The binder covers a patch of the target where a helical face, mixing charged and nonpolar side chains, lies alongside strands and a loop. The target is a nucleotidyltransferase domain-containing protein from an Actinomycetes bacterium, and the binder is a nanobody. All structures and binding changes here are computed, not measured.

Target: MTKLDLEKIERKKTERKELLQSSLERLLPQLESMGAVKVVVFGSLADGTIHSRSDLDILVIMPQERSGREWSHLIYSKIDRAIASDILVFNTVELAEEVKANVFLQHVLEGGRSVFEKDS

Starting nanobody: QVQLVESGGGLVQAGGSLRLSCAASGATFSKLTMTWFRQAPGKEREFVAAVLGFTGSTTYLPSVKGRFTISRDNAKNTVYLQMSSLKPEDTAVYYCGGNKWLFWYEEEDIDYWGQGTQVTVSS

Co-folded model of the target and the binder:
Amino acid sequence: MTKLDLEKIERKKTERKELLQSSLERLLPQLESMGAVKVVVFGSLADGTIHSRSDLDILVIMPQERSGREWSHLIYSKIDRAIASDILVFNTVELAEEVKANVFLQHVLEGGRSVFEKDS
Amino acid sequence: QVQLVESGGGLVQAGGSLRLSCAASGATFSKLTMTWFRQAPGKEREFVAAVLGFTGSTTYLPSVKGRFTISRDNAKNTVYLQMSSLKPEDTAVYYCGGNKWLFWYEEEDIDYWGQGTQVTVSS
């Protein structure tokens, strides 16, 4: 692999990071205005395994006024997304209960990166 | 370009407190993720704490969580690290870092580094 090939790979990785960054910058104010309590990025972005096709995987924690399913419908119908994003939605009560036995959620909360948390 | 200058280091007894400051020059400070790293003699530089420029969210090295608090004052272009319950193992040169990324703040992601300030915790 040549030095030029390595530079091209790094440039594409940086371009993907910029796209994911701008997508998140677009998403977060919208989630905040809807009342989001916390947003966690997980998957390949959180563990540093970025490639040119990496997607934005996020966990959104919403207030208990609505179920996570109701919040998910609202978020998917109202949010303006720049790229395809996997958005997992729980309310605070659902998250506290589900995390007790859900190994996937435990991993997301342990290995994910908080990018927004509402002031208490 | 952004220039970072740390201050507030010094010698303190175990259990004591210090507040580190990192003054930034530049109009884009409020958009930067600001990070503290530290490096003890003979060791690799390690992450201590970050405050995101976009959301203000904070994260900490587990061994300092509850003892250290990172904060920022965008009006003064300054980030702080309030350290309390200091231990001899906290002895290190503390570096302020800044970068444009929202959630990538590994050492290789840092665009701007300060020169560091020494913190020495005596037993």
């Amino acid at each position: 692999m040549t030095k030029l090939d390595l530079e091209k790979i790094e440039r594409k990785k940086t371009e993907r990071k910029e796209l994911l960054q701008s997508s998140l910058e677009r998403l977060l104010p919208q989630l905040e205005s809807m009342g989001a309590v916390k947003v966690v990025v997980f998957g390949s972005l959180a563990d540093g395994t970025i490639h040119s096709r990496s997607d934005l995987d996020i966990l959104v924690i919403m207030p208990q006024e609505r179920s996570g399913r109701e919040w998910s419908h609202l978020i998917y119908s109202k949010i303006d997304r720049a790229i395809a994003s996997d958005i997992l939605v729980f309310n605070t009560v659902e998250l506290a209960e589900e995390v007790k036995a859900n190994v996937f959620l435990q991993h997301v909360l342990e290995g994910g990166r908080s990018v927004f948390e509402k002031d208490s | 370009q952004v220039q970072l200058v740390e201050s507030g280091g010094g010698l303190v007894q175990a259990g004591g407190s210090l507040r580190l400051s990192c003054a930034a020059s530049g109009a884009t400070f409020s958009k930067l993720t600001m990070t503290w790293f530290r490096q003890a003699p003979g060791k690799e530089r390690e992450f201590v704490a970050a405050v995101l420029g976009f959301t203000g969210s904070t994260t900490y090295l587990p061994s300092v969580k509850g003892r250290f608090t990172i904060s920022r004052d965008n009006a003064k272009n300054t980030v702080y690290l309030q350290m309390s319950s200091l231990k001899p193992e906290d002895t290190a040169v503390y570096y302020c870092g800044g970068n444009k990324w929202l959630f990538w703040y590994e050492e290789e992601d840092i665009d701007y580094w300060g020169q560091g300030t020494q913190v020495t915790v005596s037993s």

Numbering runs sequentially along each chain, without an antibody scheme. The nanobody's CDR3 loop reaches the target's helix around Lys17 to Leu24, the nonpolar Val41, Leu45 and Ile50, and Arg113. Its CDR2 loop meets the target's strand around Val115 and the helix near Leu28. Each candidate edits the incumbent, the best nanobody so far, and is compared with it.

## Candidate 1: Phe103→Gln

Phe103 in CDR3 rests against the target's Leu24, Val41, Leu45 and Val115, while its backbone hydrogen-bonds to Arg113. The predicted verdict on Phe103→Gln is reduced binding. The variant cannot be placed reliably on the target. A polar amide probably sheds water here without finding partners among these nonpolar side chains.

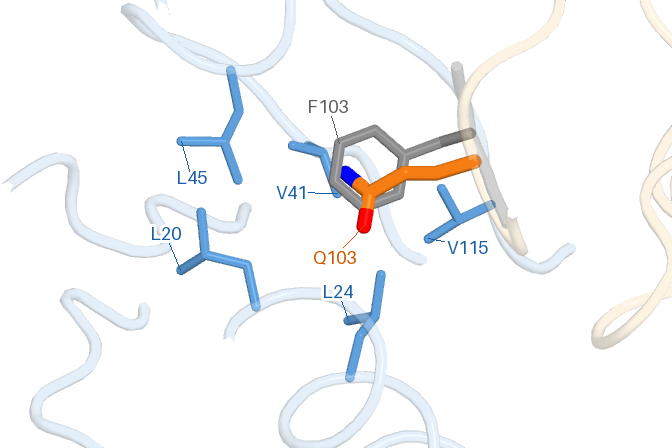
Phe103→Gln is laid onto the earlier pose near the target's Leu24, Val41, Leu45 and Val115, with the old side chain gray, the new one orange and target residues blue. Throughout, dashed lines are the polar contacts of just the one model drawn; the description keeps to bonds found in a majority of the models.

## Candidate 2: Phe54→Lys and Trp104→Gly

Phe54 in CDR2 touches the target's Glu25, Leu28 and Pro29, and Trp104 in CDR3 spans its Lys17, Leu20, Leu45 and Ile50. Modelled engagement of the target wanes, and no dependable pose emerges. Glycine removes the whole tryptophan side chain, a plausible cost, but the lysine may also contribute.

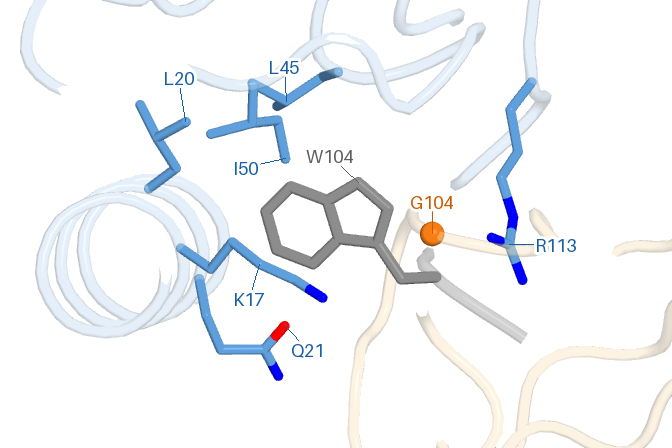
Trp104→Gly is shown with the target's Lys17, Leu20, Leu45 and Ile50.

## Candidate 3: Phe54→Asn and Trp101→Lys

Alongside Phe54's contact around the target's Leu28, Trp101 in CDR3 lies over the target's Lys17, Glu18 and Gln21. Following these edits, the target is expected to be bound less well than by the incumbent. The new contacts are uncertain. Tryptophan can cover the carbon stems of long polar side chains, which a slender lysine may do poorly, though neither edit is isolated.

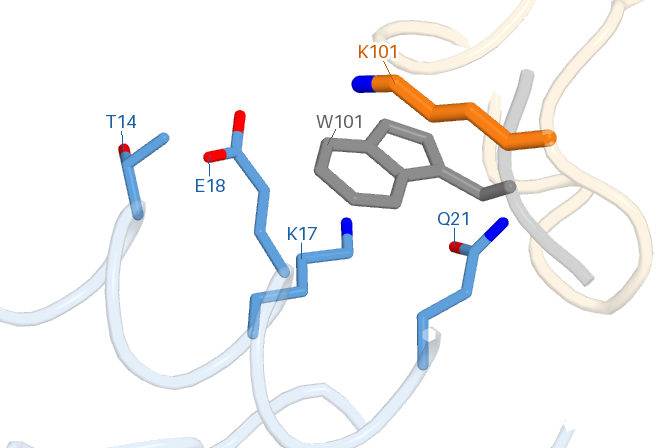
Trp101→Lys is shown with the target's Lys17, Glu18 and Gln21.

## Candidate 4: Phe54→Leu and Trp101→Asp

The same rings are replaced, Phe54 beside the target's Leu28 and Trp101 over its Lys17, Glu18 and Gln21. The pair is likely detrimental to binding, and the model settles on no clear arrangement. Leucine keeps position 54 nonpolar, whereas aspartate shrinks position 101 and brings negative charge near the target's Glu18. Lost coverage at 101 could explain both this result and the previous one.

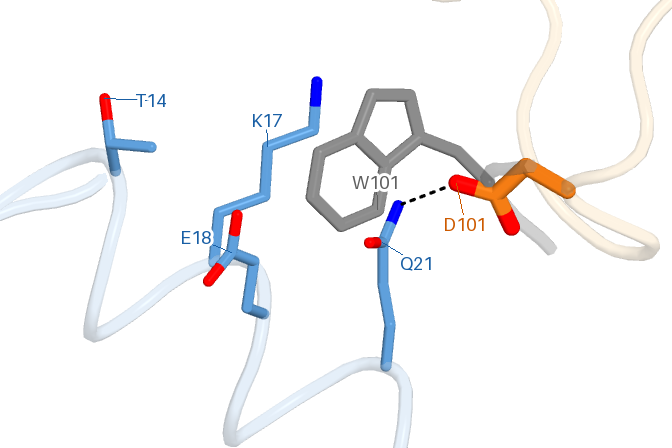
Trp101→Asp is shown with the target's Lys17, Glu18 and Gln21.

## Candidate 5: Tyr105→Arg

Tyr105 in CDR3 leans against the target's Arg113. The Tyr105→Arg variant shows poorer predicted binding, with no trustworthy pose. An aromatic ring can associate favorably with arginine's flat, positively charged group. The edit probably trades that pairing for repulsion between like charges.

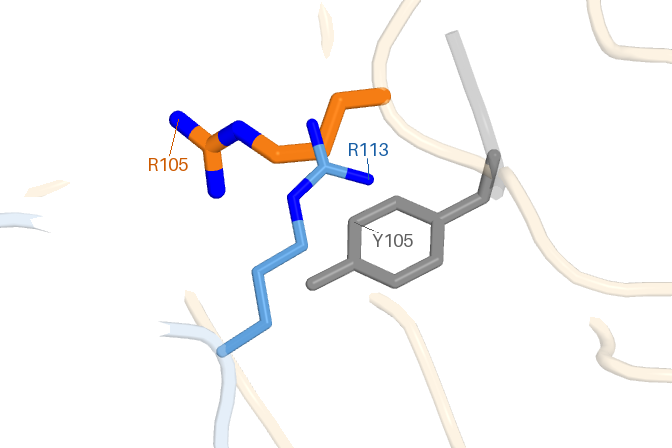
Tyr105→Arg is laid onto the earlier pose beside the target's Arg113.

## Candidate 6: Thr55→Tyr and Phe103→Ser

Thr55 in CDR2 hydrogen-bonds to the backbone of the target's Val115 and touches Val115 and Phe116. Phe103 sits in the target's nonpolar patch around Val41 and Leu45. After these edits, computed affinity is lower, and the binding arrangement is unresolved. Serine, like glutamine, may be too polar for that patch, and tyrosine may be too long to preserve threonine's hydrogen bond.

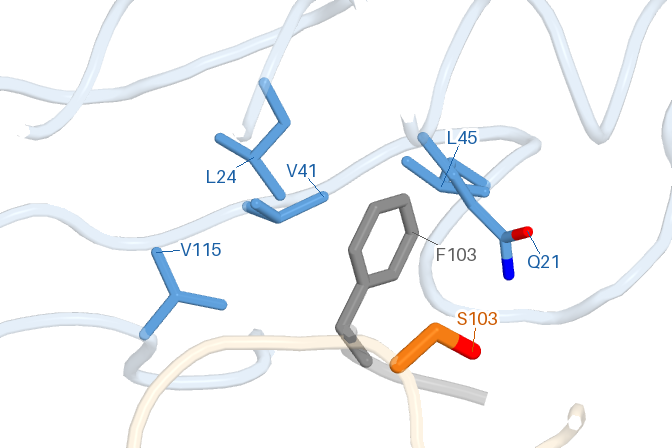
Phe103→Ser is shown with the target's Leu24, Val41, Leu45 and Val115.

## Candidate 7: Leu52→Ile

Leu52 in CDR2 touches the target's Val115. The predicted verdict on Leu52→Ile is improved binding, and this candidate becomes the incumbent. Ile52 keeps the contact. The binder's Ser57 gains hydrogen bonds to the target's Ser114, including its backbone, and the binder's Phe103 now also touches Arg113. Isoleucine branches closer to the backbone than leucine, which may seat CDR2 better against the target's strand.

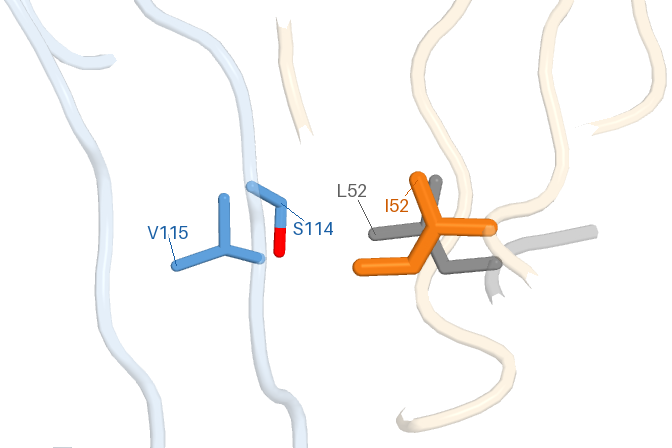
Leu52→Ile is shown with the target's Ser114 and Val115.

## Candidate 8: Trp101→Arg and Glu106→Trp

Trp101 covers the target's Lys17, Glu18 and Gln21, while Glu106 in CDR3 forms a salt bridge with its Arg113. Predicted engagement of the target wanes sharply, leaving no reliable picture of the interface. The variant gives up both a broad ring on the helix and the charge needed for that bridge. Either loss could be responsible.

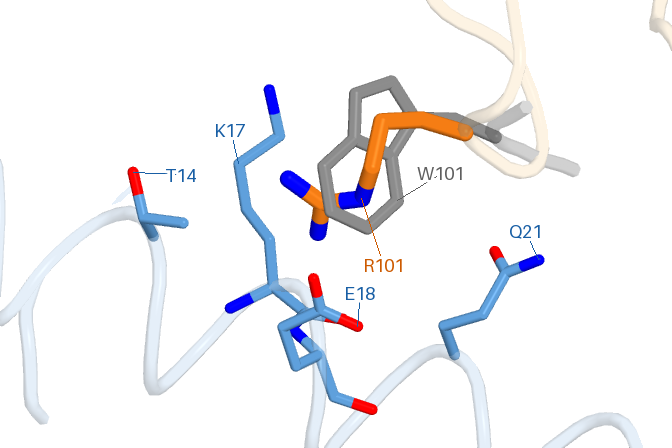
Trp101→Arg is laid onto the earlier pose near the target's Lys17, Glu18 and Gln21.

## Candidate 9: Trp104→Ile and Tyr105→Leu

In the incumbent, Trp104 touches the target's Lys17, Leu20 and Ile50, and Tyr105 meets its Arg113. Following these edits, the target is predicted to be bound far less well. The variant's placement is uncertain. Both replacements are hydrophobic, so that property alone seems insufficient at one or both positions, where ring size and flatness may matter.

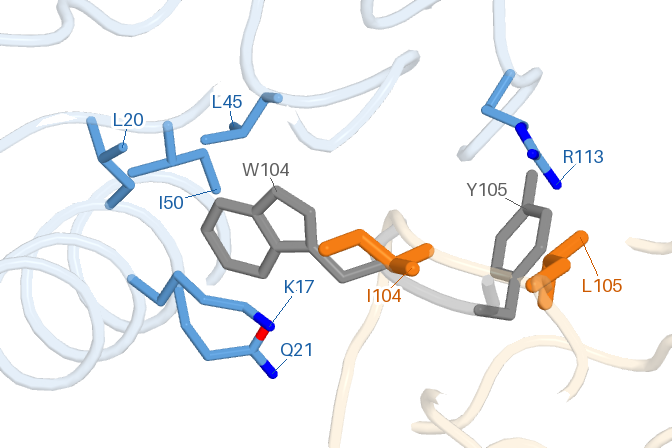
Trp104→Ile and Tyr105→Leu are shown with the target's Lys17, Leu20, Ile50 and Arg113.

## Candidate 10: Phe54→Gly and Phe103→Val

Phe54 touches the target's Glu25, Leu28 and Pro29. Phe103 now contacts its Leu24, Val41, Leu45, Leu56, Arg113 and Val115. The pair is likely highly beneficial for binding, and both edits join Ile52 in the new incumbent.

Gly54 makes no lasting contact. Val103 still touches the target's Val41 and Leu45 and retains the backbone hydrogen bond to Arg113. The binder's Ser57 settles against the target's Ser114, while its Leu102 loses touch with Leu24. The mostly thinner contacts do not explain the gain. Valine may fit more easily while staying nonpolar, or glycine may relax CDR2, but their effects cannot be separated. Phe54 appears dispensable here, which casts more suspicion on its partner edits in earlier candidates.

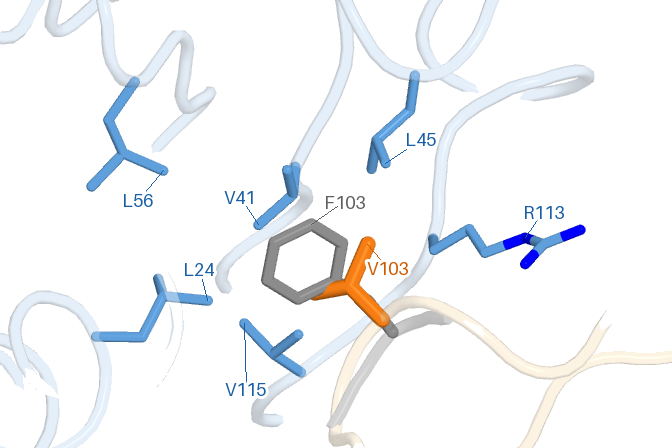
Phe103→Val is shown with the target's Leu24, Val41, Leu45, Leu56, Arg113 and Val115.

## Candidate 11: Ser57→Leu and Thr58→Asn

Ser57 in CDR2 hydrogen-bonds to the target's Ser114 and lies along Ser114, Val115 and Phe116. Its neighbor Thr58 only grazes the target's Ser114. The variant shows much poorer predicted binding and takes up no definite pose. Leucine lacks serine's hydroxyl and could crowd the strand, making it the likelier cause, though it is not tested alone.

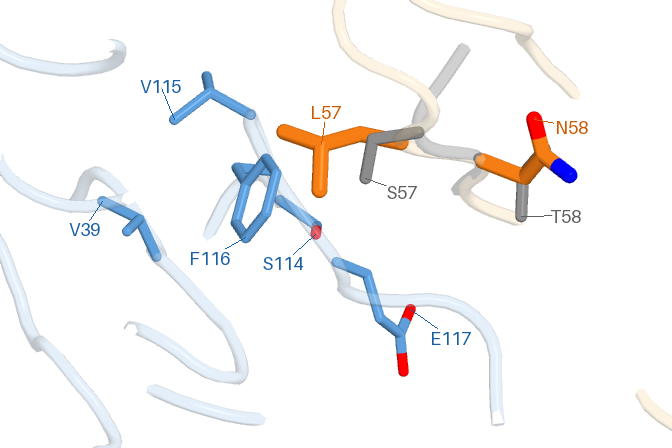
Ser57→Leu and Thr58→Asn are laid onto the earlier pose beside the target's Ser114, Val115 and Phe116.

## Candidate 12: Leu102→Phe

Leu102 in CDR3 touches the target's Gln21 and hydrogen-bonds to it through the backbone. After Leu102→Phe, computed affinity is about the same, so the incumbent stays. Phe102 preserves those interactions and also reaches the target's Glu25 and Leu28. There seems to be room for a larger nonpolar group, but extra contact need not bring a predicted gain.

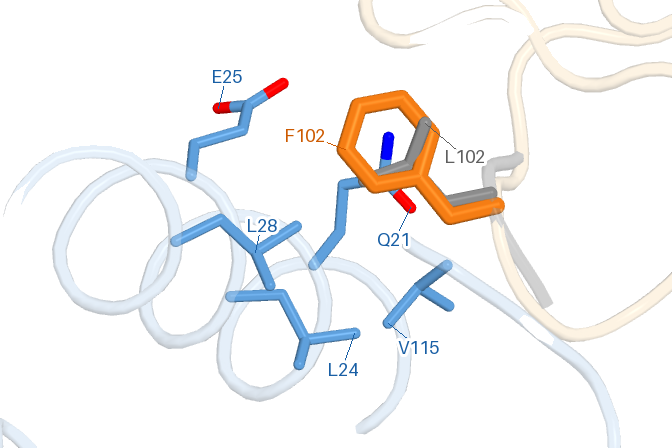
Leu102→Phe is shown with the target's Gln21, Glu25 and Leu28.

## Candidate 13: Trp101→Lys and Trp104→Val

Trp101 lies over the target's Lys17, Glu18 and Gln21, and Trp104 currently meets its Lys17, Leu20, Gln21 and Leu45. The predicted verdict is greatly reduced binding, without a credible pose. Removing both rings probably strips away much of CDR3's hold on the helix, though each edit's share is unknown.

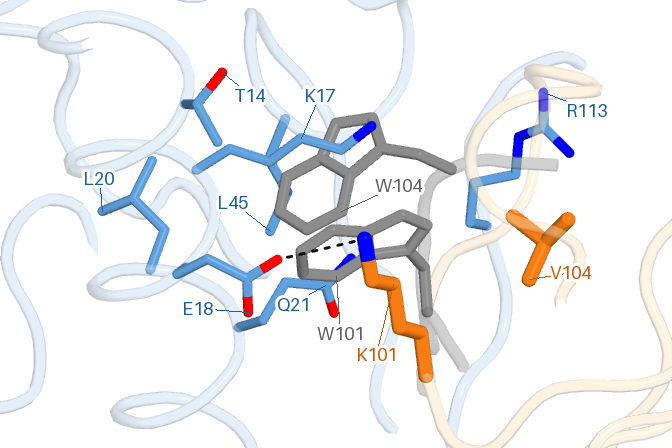
Trp101→Lys and Trp104→Val are shown with the target's Lys17, Glu18, Leu20, Gln21 and Leu45.

## Candidate 14: Thr28→Asp and Asn99→Thr

Neither Thr28 in CDR1 nor Asn99 in CDR3 makes consistent contact with the target. Modelled engagement intensifies, and both edits are carried into the new incumbent. The replacements also stay off the target, but the binder's Trp101 gains a contact with the target's Thr14. An indirect adjustment of CDR3 is possible, although the contacts establish neither the mechanism nor which edit matters.

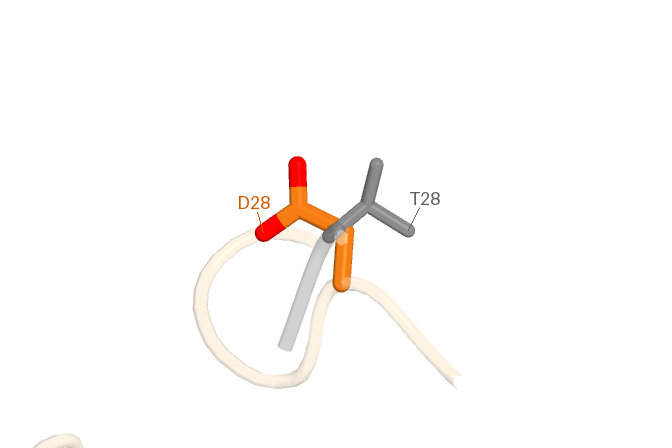
Thr28→Asp is shown with no target residue close enough to be drawn.

## Candidate 15: Trp101→Tyr and Leu102→Phe

Trp101 now spans the target's Thr14, Lys17, Glu18 and Gln21, while Leu102 touches its Gln21 and Glu25. Following these edits, the target is expected to be bound far less well than by the incumbent. No firm pose is found. Leu102→Phe alone was neutral in the preceding incumbent, which points toward the tyrosine, whose smaller ring may cover too little helix. An unfavorable combination remains possible.

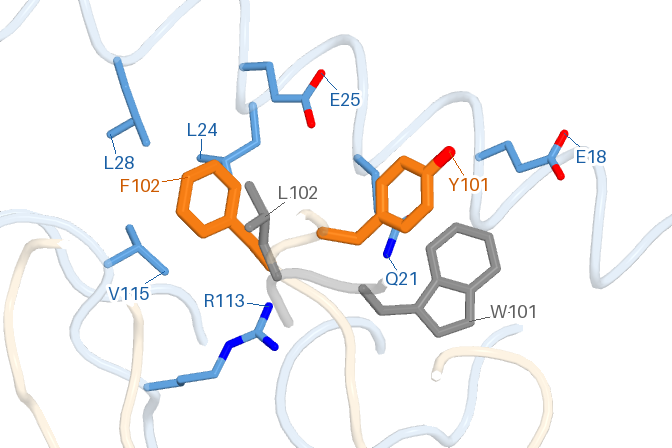
Trp101→Tyr and Leu102→Phe are shown with the target's Glu18, Gln21, Glu25 and Leu28.

## Candidate 16: Tyr105→Trp and Glu106→Asp

Tyr105 and Glu106 both engage the target's Arg113, through ring contact and a salt bridge respectively. The pair is likely neutral for binding and is not carried forward. Trp105 and Asp106 reproduce both interactions, and the binder's Ser57 gains a hydrogen bond to the backbone of the target's Ser114. The arginine seems to accept different side chains as long as a ring and a negative charge remain.

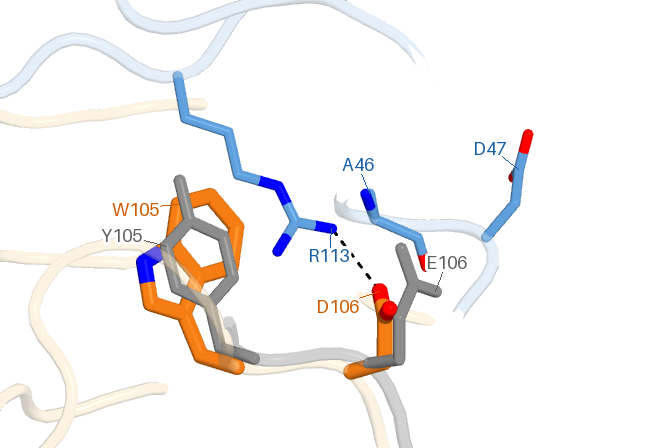
Tyr105→Trp and Glu106→Asp are shown with the target's Ala46, Asp47 and Arg113.

## Candidate 17: Leu102→Lys

Leu102 sits against the target's Gln21 and Glu25, with its backbone hydrogen-bonded to Gln21. The Leu102→Lys variant shows much poorer predicted binding, and its contacts cannot be assigned reliably. The target's Glu25 might look like a partner for lysine, but its Leu24 is also close. Since phenylalanine is tolerated, the likely problem is putting charge in a partly buried, nonpolar setting.

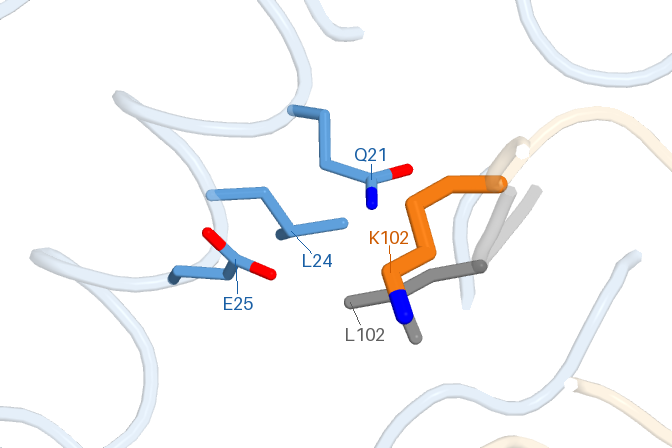
Leu102→Lys is laid onto the earlier pose near the target's Gln21, Leu24 and Glu25.

## Candidate 18: Trp104→Val

Trp104 touches the target's Lys17, Leu20, Leu45 and Ile50 and hydrogen-bonds to the backbone of Leu45. After Trp104→Val, predicted affinity is far lower.

Val104 loses those contacts and takes over from Val103 the backbone hydrogen bond to the target's Arg113. The binder's Phe47 and Val103 now touch Arg113, and its Leu102 reaches Leu24. Meanwhile, the binder's Glu106 loses its salt bridge and Trp101 leaves the target's Thr14. This isolated edit suggests that the large ring both fills its site and holds CDR3 in register, consistent with the earlier variants carrying glycine, isoleucine or valine here.

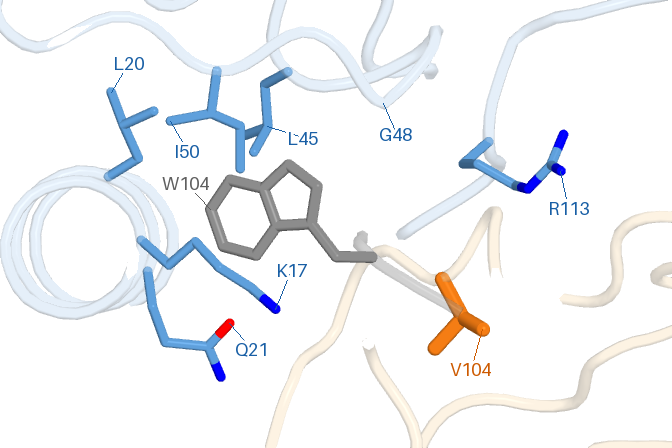
Trp104→Val is shown with the target's Lys17, Leu20, Leu45, Ile50 and Arg113.

## The resulting design

The best design overall is candidate 14, which combines Thr28→Asp, Leu52→Ile, Phe54→Gly, Asn99→Thr and Phe103→Val. Its interface is modelled with confidence, and it is predicted to bind far better than the starting nanobody.

Final nanobody: QVQLVESGGGLVQAGGSLRLSCAASGADFSKLTMTWFRQAPGKEREFVAAVIGGTGSTTYLPSVKGRFTISRDNAKNTVYLQMSSLKPEDTAVYYCGGTKWLVWYEEEDIDYWGQGTQVTVSS

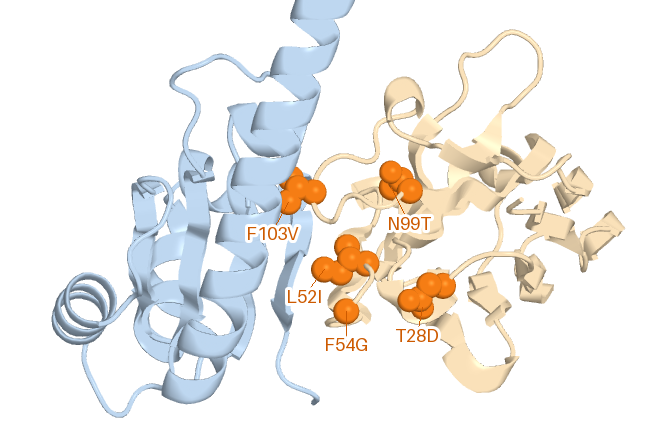
The final complex shows the target in pale blue and the binder in pale orange, with side chains that differ from the start as orange spheres.

The predictions favor a CDR3 that presents broad rings and nonpolar side chains. The binder's Trp104 spans the target's Leu20, Leu45 and Ile50, and its Trp101 covers the helix from Thr14 to Gln21, although position 101 is only ever edited alongside another. Position 102 accepts leucine or phenylalanine. Position 103 suits a nonpolar residue against the target's Val41, with valine favored in combination with Gly54.

Around this core, the target's Arg113 is well served by an aromatic residue at binder position 105 and an acidic one at 106. The binder's Lys100 and Asp109 form salt bridges with the target's Glu18 and Lys17, though their importance is untested. Along the target's strand from Ser114 to Phe116, the predictions favor Ile52 and the small, hydrogen-bonding Thr55 and Ser57.

They disfavor replacing either CDR3 tryptophan, putting a polar residue at 103 or positive charge at 102 or 105, and probably adding bulk at 55 or 57. For this target, suitable shape and chemistry at these positions appear to matter more than extra contacts.